The starting design is an antibody Fv, a pair of heavy and light variable domains, modelled against an archaeal ferredoxin.

Target: MVIEKKIYRVVYSKEKCISAFTCVAFYGDRWAINNDDNKADLIGGKEESPGIWTTEFTEDELELFYKSAEVCPVFAIEIYEKDSGKKIFPVE

Starting design: VH: EVQLVESGGGLVQPGGSLRLSCAASGFTFSSYGIHWVRQAPGKGLEWVASIILYLDLTSYADSVKGRFTISADTSKNTAYLQMNSLRAEDTAVYYCARDMTSRTGGVIYPLYYFPYWGQGTLVTVSS VL: DIQMTQSPSSLSASVGDRVTITCRASQSIRNYLAWYQQKPGKAPKLLIYSASSLQSGVPSRFSGSRSGTDFTLTISSLQPEDFATYYCQQAVSVFATFGQGTKVEIK

Predicted complex (target, then binder):
Amino acid sequence: MVIEKKIYRVVYSKEKCISAFTCVAFYGDRWAINNDDNKADLIGGKEESPGIWTTEFTEDELELFYKSAEVCPVFAIEIYEKDSGKKIFPVE
Amino acid sequence: EVQLVESGGGLVQPGGSLRLSCAASGFTFSSYGIHWVRQAPGKGLEWVASIILYLDLTSYADSVKGRFTISADTSKNTAYLQMNSLRAEDTAVYYCARDMTSRTGGVIYPLYYFPYWGQGTLVTVSS
Amino acid sequence: DIQMTQSPSSLSASVGDRVTITCRASQSIRNYLAWYQQKPGKAPKLLIYSASSLQSGVPSRFSGSRSGTDFTLTISSLQPEDFATYYCQQAVSVFATFGQGTKVEIK
């Protein structure tokens, strides 16, 4: 019997990034400073539409992705549960 | 006691160069950002450049990008502002300031409030 | 760039007056705003951070508030030592920007 880990999806709106770089501080393995545009890049992300970067991740990374989204001062980073589409962050 | 002491200001010709120093004490130097803010005579405050070692970040205002370079020497607890190709509009008192650092879960991140400032050093660019 | 529009540029008031200074951000910065006091020949002094939090050692007659992108610094009862120039600053970005300042003169 295999216990499946939950899958989450991060959605990063790069146009909203204000160059606080608090996400880089919390999760430098997945967020990097882009010196060409002075914004954060999502490492391993794909651009699903102009300025909207996404990647999927397992529950093992949820704490760090959540903290990186929480410390962003402009809510450029949203998190969803993949199967249900439930918004995990921001919490309304 | 947190202290920041600027030095290196003076009179310089247009097109000249000058290096400012910001000697820091009373805090863990690598755990805070150091920021240069200038004020032209009779004018307001203008942010110039920042260095945040724990993010490997340097940043510059558009007005100085390509001419100024911010750096730091952790062994001396000192930040530097190398100013090249100086212009008359660069005439100002130059302050260094330390930001705040917030800590959550063993991770530090910047808060861009400036609770500590040096006394300032005057740079005059004139023929 | 986030512009900070500060008003008035100057004001005159008497000791004991209630003084208000306004700062407007060109876009949402939530509560990431600071207020500074600067006296002639001196470095700026942080008064308020996070829009409404009083910095240690600052008298309680100073207060800050926010409504959307509009921020207000209030001095409830102006004192002679409050003669200074006041600046707001957005703290949401490493690319800090300041308002143009408000000079408070005591009549």

Binder residues carry H: for the heavy chain or L: for the light, and target residues have no prefix. Numbering runs sequentially along each chain, not by an antibody scheme. Every structure and outcome here comes from computer prediction, with nothing measured in a lab.

CDR-H3 lies against the target's helical residues T22, A25 and F26, and H:Y112 hydrogen-bonds to the backbone of nearby A20. CDR-H2 meets F21, A25 and I33. CDR-L3 runs along the loop containing I18 and S19, making hydrogen bonds to its backbone, while CDR-L1 reaches P73 and F75. Each mutant is built on the working design, the best so far, and compared with it.

## Mutant 1: H:L55Y and L:F95P

H:L55 in CDR-H2 rests on A25, and L:F95 in CDR-L3 lies against S19 and N38. Judged against the working design, substituting tyrosine and proline confers greatly diminished predicted binding. No reliable pose emerges. Tyrosine may crowd the helix, or proline may distort CDR-L3, but the effects cannot be separated.

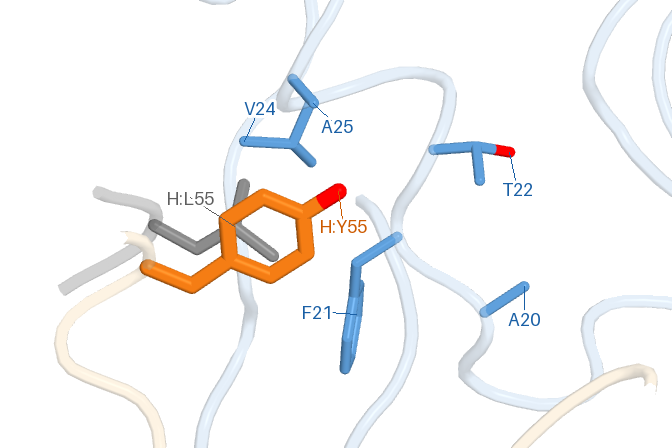
H:L55Y near F21, V24 and A25, with the old side chain gray, the new one orange and target residues blue. Each close-up shows one of several predicted models, with close polar atoms joined by dashes; the description keeps to bonds found in a majority of the models.

## Mutant 2: H:S59V

H:S59 in CDR-H2 has no lasting contact with the target. Given valine here, the binder is predicted to bind about the same. Valine makes no steady contact either, so the added hydrophobic surface apparently finds no partner. The serine stays.

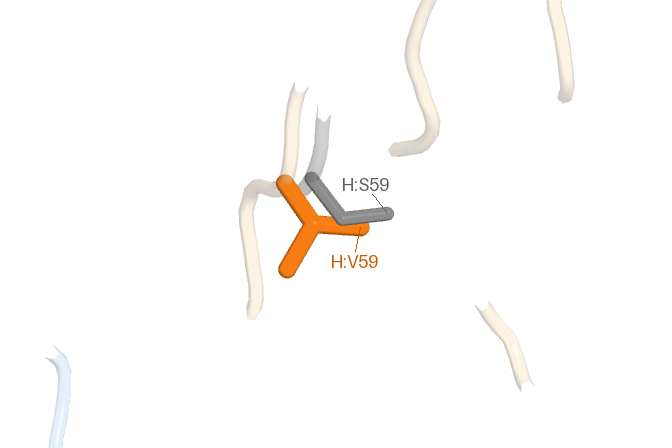
H:S59V, with no target residue close enough to draw.

## Mutant 3: H:L57F

H:L57 in CDR-H2 sits against F21 and I33. Predicted binding with phenylalanine in its place is impaired. The ring touches the same residues, so the contacts do not explain the loss, though space for a bulky side chain may be limited.

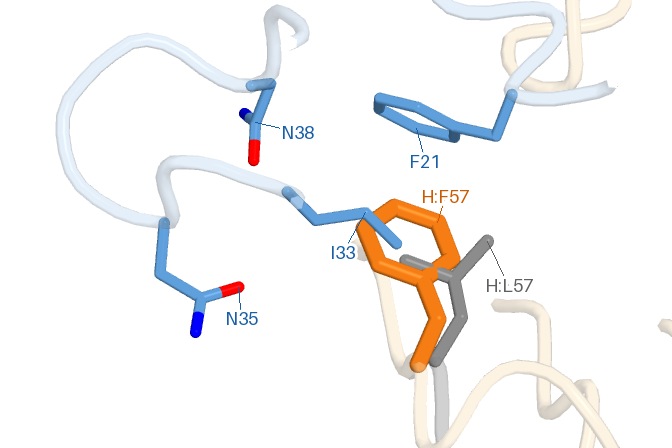
H:L57F beside F21, I33, N35 and N38.

## Mutant 4: H:P110S

H:P110 in CDR-H3 only grazes A20 and T22. Compared with the working design, serine here confers diminished predicted binding. Even those faint contacts fade. Proline restricts backbone motion, so its main contribution may be to hold this long loop in shape.

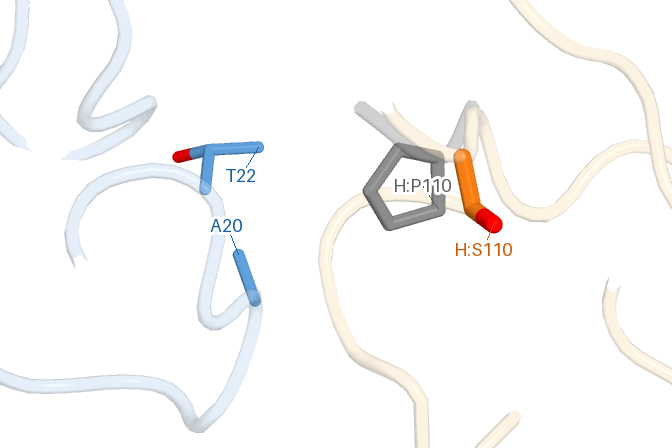
H:P110S near A20 and T22.

## Mutant 5: H:L55N and H:Y112F

H:L55 covers A25, while H:Y112 lies against A20 and hydrogen-bonds to its backbone. With asparagine and phenylalanine at these positions, the binder is expected to bind far worse. The model cannot place it with confidence. Asparagine brings a polar group to a nonpolar contact, and phenylalanine lacks tyrosine's hydroxyl; either could be costly.

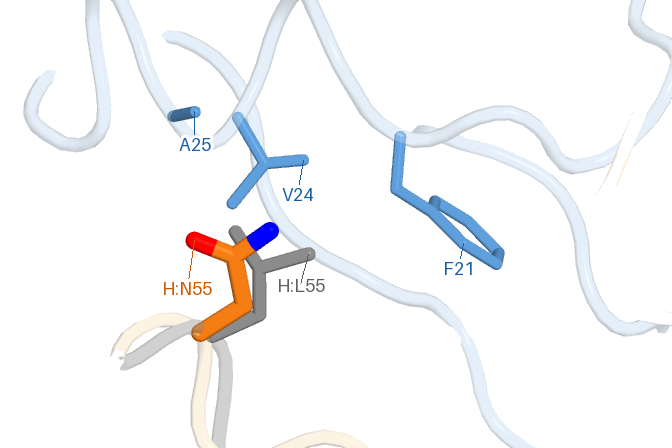
H:L55N near F21, V24 and A25, with the mutant laid onto the earlier design's pose.

## Mutant 6: H:P110T and L:R30L

H:P110 brushes A20 and T22, and L:R30 in CDR-L1 hydrogen-bonds to the P73 backbone and touches F75. Predicted binding under these two substitutions is severely impaired, with no dependable pose. Losing the proline is a plausible cause, given mutant 4, but the leucine may contribute too.

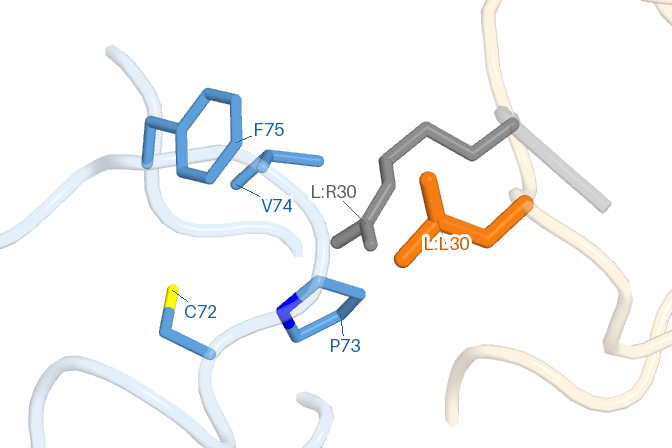
L:R30L beside C72, P73, V74 and F75.

## Mutant 7: L:R30E

This substitution reverses the charge of the arginine that contacts P73 and F75. Against the working design, it confers essentially no change in predicted binding. Glutamate loses the hydrogen bond and only skims P73, suggesting that the arginine's contacts add little. It is not adopted.

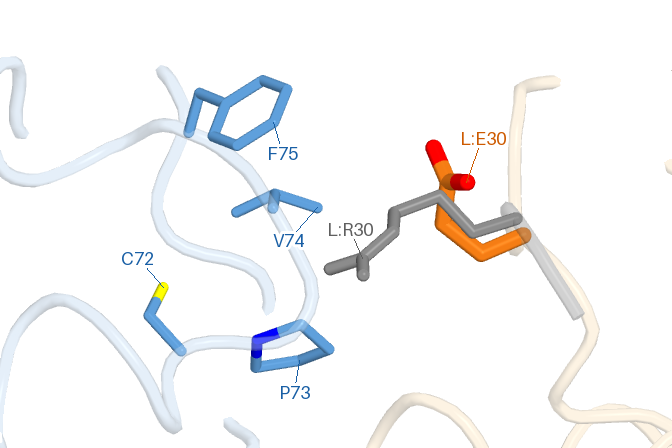
L:R30E next to C72, P73, V74 and F75.

## Mutant 8: L:R30Y

The same arginine, lying by P73 and F75, now becomes aromatic. With tyrosine, the binder is expected to bind no differently. The ring spreads over P73, V74 and F75 without evident benefit, so this edge of the interface seems indifferent to quite varied chemistry. The arginine remains.

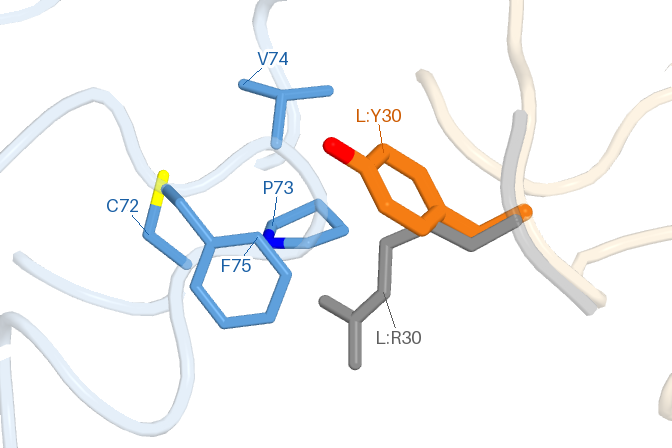
L:R30Y alongside C72, P73, V74 and F75.

## Mutant 9: H:L55W and H:Y109F

H:L55 meets A25, and H:Y109 in CDR-H3 leans on T22 and F26. Predicted binding with tryptophan and phenylalanine here is badly impaired. The pose is too uncertain to read. Tryptophan may be too large beside the helix, although the missing tyrosine hydroxyl could also matter.

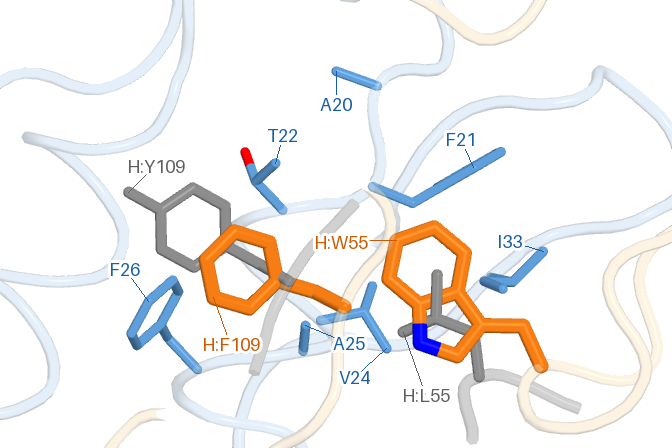
H:L55W and H:Y109F among A20, F21, T22, V24, A25, F26 and I33.

## Mutant 10: H:L55M and L:F95K

Flexible side chains replace the leucine on A25 and the phenylalanine against S19 and N38. Relative to the working design, the pair confers diminished predicted binding.

Methionine shifts to F21 and V24, while lysine keeps S19 but loses N38. H:S59 gains a hydrogen bond to N38, but H:Y109 leaves T22 and the CDR-L1 contacts rearrange. Lysine's charge may fit poorly here, or methionine may seat the loop differently.

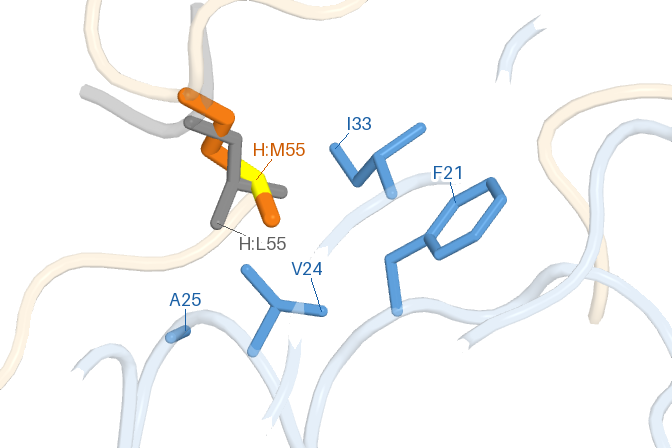
H:L55M near F21, V24, A25 and I33.

## Mutant 11: H:I108F and L:F95Y

H:I108 in CDR-H3 scarcely reaches A25, whereas L:F95 rests against S19 and N38. Given phenylalanine and tyrosine respectively, the binder is predicted to bind worse.

H:F108 remains marginal, and L:Y95 keeps both contacts while adding a hydrogen bond to N38. The contacts do not account for the decline. A new hydrogen bond need not be a net gain, since its partners must first give up bonds to water.

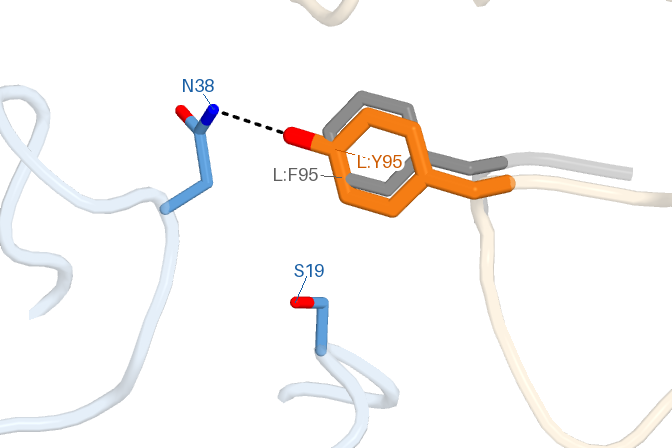
L:F95Y beside S19 and N38.

## Mutant 12: H:Y112M

Methionine replaces the tyrosine that sits against A20 and bonds to its backbone. Predicted binding under this substitution is greatly impaired. Methionine makes no steady target contact, and L:S93 also loses its packing against I18. The tyrosine appears to be an anchor, although this mutant cannot distinguish the value of its ring from that of its hydroxyl.

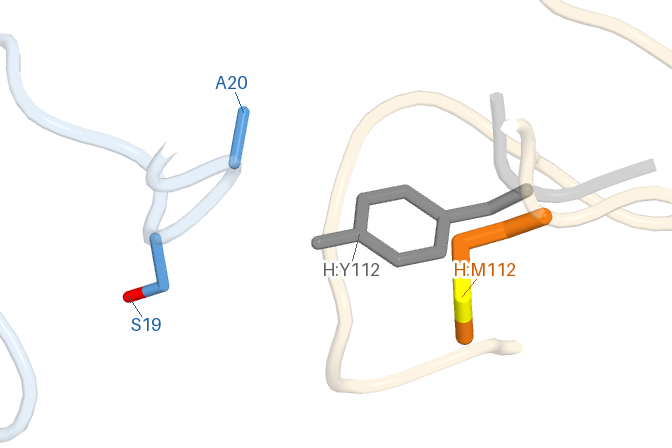
H:Y112M near S19 and A20.

## Mutant 13: H:L57G and H:S59V

H:L57 contacts F21 and I33, while H:S59 has no steady partner. Judged against the working design, glycine and valine together confer improved predicted binding, and this mutant becomes the working design.

Glycine only brushes I33, but valine now nestles against F21 and N38. H:L55 reaches I33, H:T58 hydrogen-bonds to N35, and framework residue H:Y60 also meets N35. On the light chain, L:I2, L:R30 and L:Y32 lose their packing against I18, F75 and P73, respectively.

Valine alone made no difference in mutant 2, so removing the leucine probably lets CDR-H2 settle closer and brings the valine into reach. That also fits the result with bulky H:L57F. Glycine is not tested alone, so the valine's share is unknown.

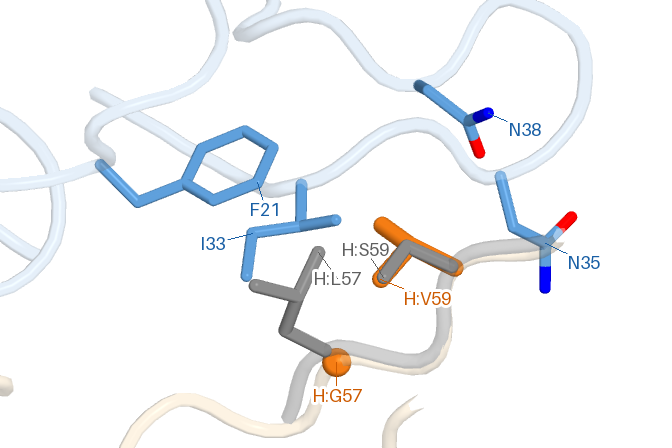
H:S59V and H:L57G near F21, I33, N35 and N38, with the old binder laid onto the new pose.

## Mutant 14: H:I108A

This substitution trims the isoleucine that lies at the fringe of A25. With alanine, the binder is expected to bind much as before. The contact stays faint, suggesting that the larger side chain does little at the interface. The working design keeps isoleucine.

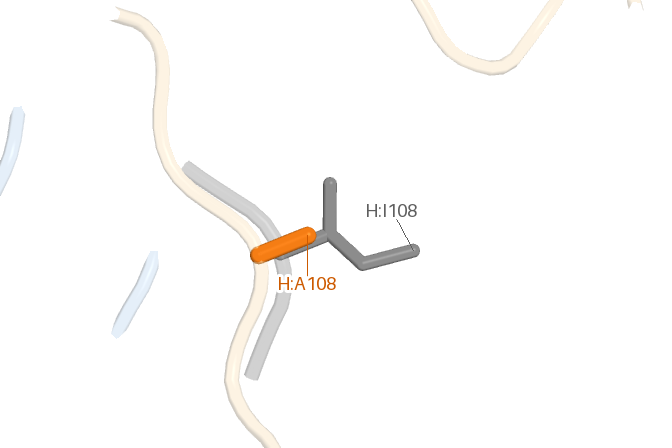
H:I108A, with no target residue near enough to show.

## Mutant 15: H:T104E and L:V92I

H:T104 in CDR-H3 touches F26, and L:V92 in CDR-L3 contacts I18 and P73. Predicted binding under these substitutions is improved, and both are carried forward.

Glutamate keeps the F26 contact and forms a salt bridge with K67, while isoleucine retains valine's partners. The charge pairing is an appealing explanation, but isoleucine's extra carbon may also fill the hydrophobic space better. Neither is tested alone.

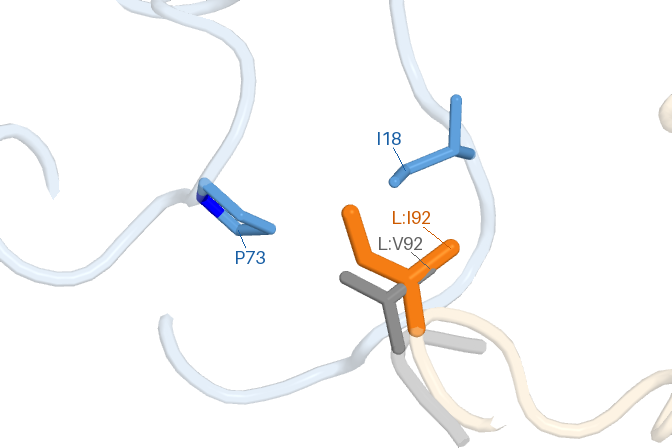
L:V92I beside I18 and P73.

## Mutant 16: H:V107N and L:I92V

H:V107 in CDR-H3 lies against A25 and F26, and L:I92, here returned to valine, meets I18 and P73. Compared with the working design, the pair confers diminished predicted binding.

Asparagine holds F26 but loses A25. L:V92 keeps both partners, and L:R30 gains packing and a hydrogen bond at P73. A polar amide probably suits the nonpolar helix face poorly, though the smaller side chain at L:92 may share the blame.

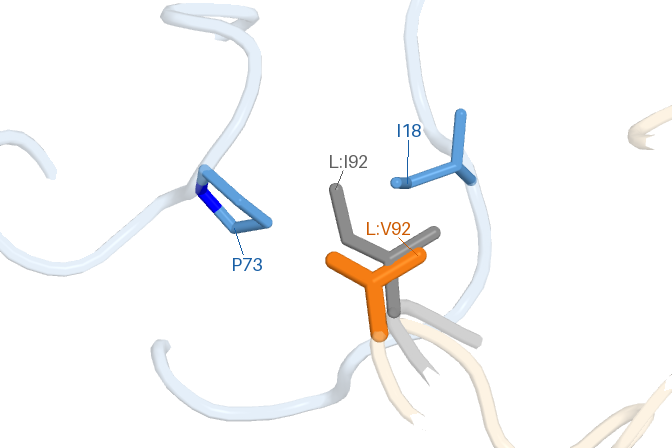
L:I92V next to I18 and P73.

## Mutant 17: L:F95M

Methionine replaces the phenylalanine lying against S19 and N38. Given this substitution, the binder is predicted to bind better, so the methionine joins the working design.

Methionine keeps both contacts, and L:S93 recovers the hydrogen bond to the I18 backbone seen at the start. A flexible, uncharged side chain may let CDR-L3 fit the target loop more closely. Proline, lysine and tyrosine each lack one of those qualities, although all were tested alongside other substitutions.

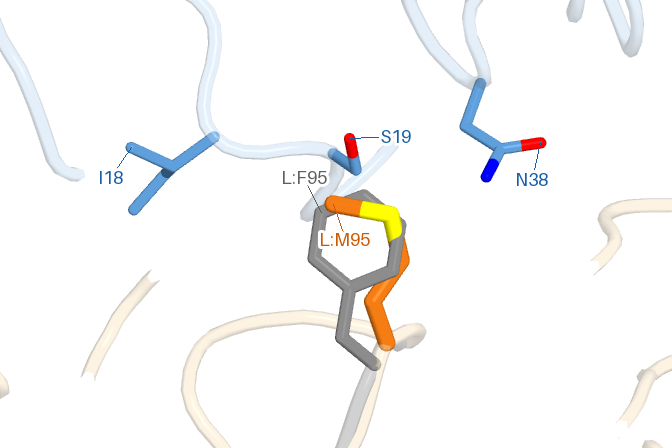
L:F95M near I18, S19 and N38.

## Mutant 18: L:S93Y

L:S93 in CDR-L3 hydrogen-bonds to the backbone of I18. Predicted binding with tyrosine here is sharply impaired.

The ring lies against I18 and S19, but the hydrogen bond disappears. L:M95 loses S19 and framework residue H:K65 loses its packing against D36, although L:R30 bonds to the P73 backbone. The bulky ring likely disturbs a close fit that the small serine allows.

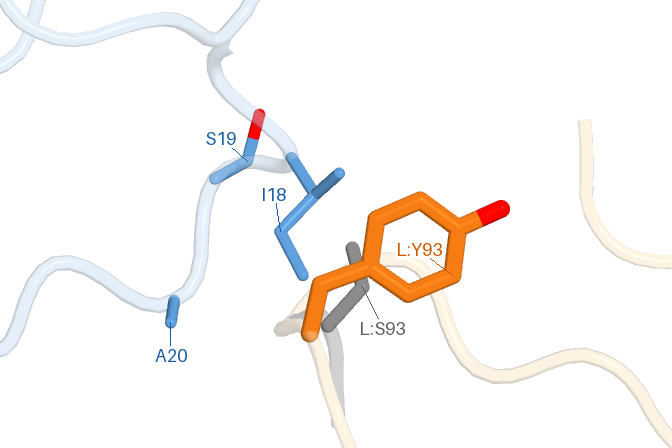
L:S93Y beside I18, S19 and A20.

## The final design

The best design is mutant 17, which carries H:L57G, H:S59V, H:T104E, L:V92I and L:F95M. Its interface is modelled with confidence, and its predicted binding is far better than that of the starting design.

Final sequence: VH: EVQLVESGGGLVQPGGSLRLSCAASGFTFSSYGIHWVRQAPGKGLEWVASIILYLDGTVYADSVKGRFTISADTSKNTAYLQMNSLRAEDTAVYYCARDMTSREGGVIYPLYYFPYWGQGTLVTVSS VL: DIQMTQSPSSLSASVGDRVTITCRASQSIRNYLAWYQQKPGKAPKLLIYSASSLQSGVPSRFSGSRSGTDFTLTISSLQPEDFATYYCQQAISVMATFGQGTKVEIK

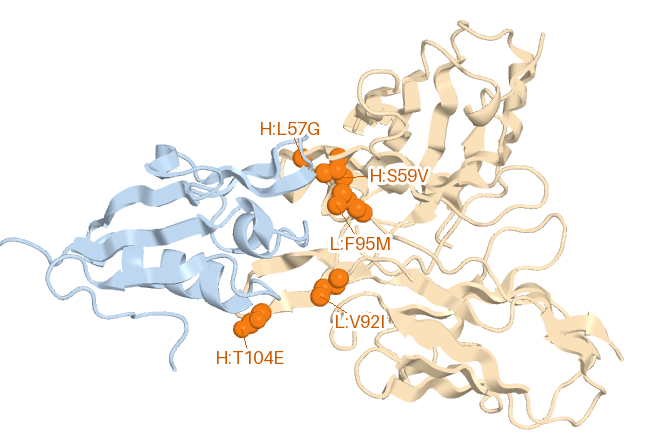
The whole final complex, with the target pale blue, the binder pale orange and side chains that differ from the start as orange spheres.

## What this target wants

The predictions favor hydrogen bonds to the backbone of the target's I18 to A20 loop, made by tyrosine at H:112, small serine at L:93 and the main chain of L:V94. Beside them, they favor methionine at L:95 against S19 and N38, and a branched hydrophobic residue at L:92 against I18 and P73.

On the helix bearing A25 and F26, the favored design keeps nonpolar contacts through H:L55, H:V107 and the ring of H:Y109, with proline at H:110 probably supporting the loop. Glutamate at H:104, favored together with L:I92, pairs with K67. In CDR-H2, glycine at H:57 with valine at H:59 covers F21 and lets H:T58 and H:Y60 reach N35.

The predictions argue against aromatic bulk at H:57 or L:93, and against giving up H:Y112 or H:P110. Replacing H:L55 or making H:V107 polar also looks risky, though that evidence comes only from paired substitutions. The single substitutions tried at L:30 and H:108 leave predicted binding about the same, so these positions appear to offer little.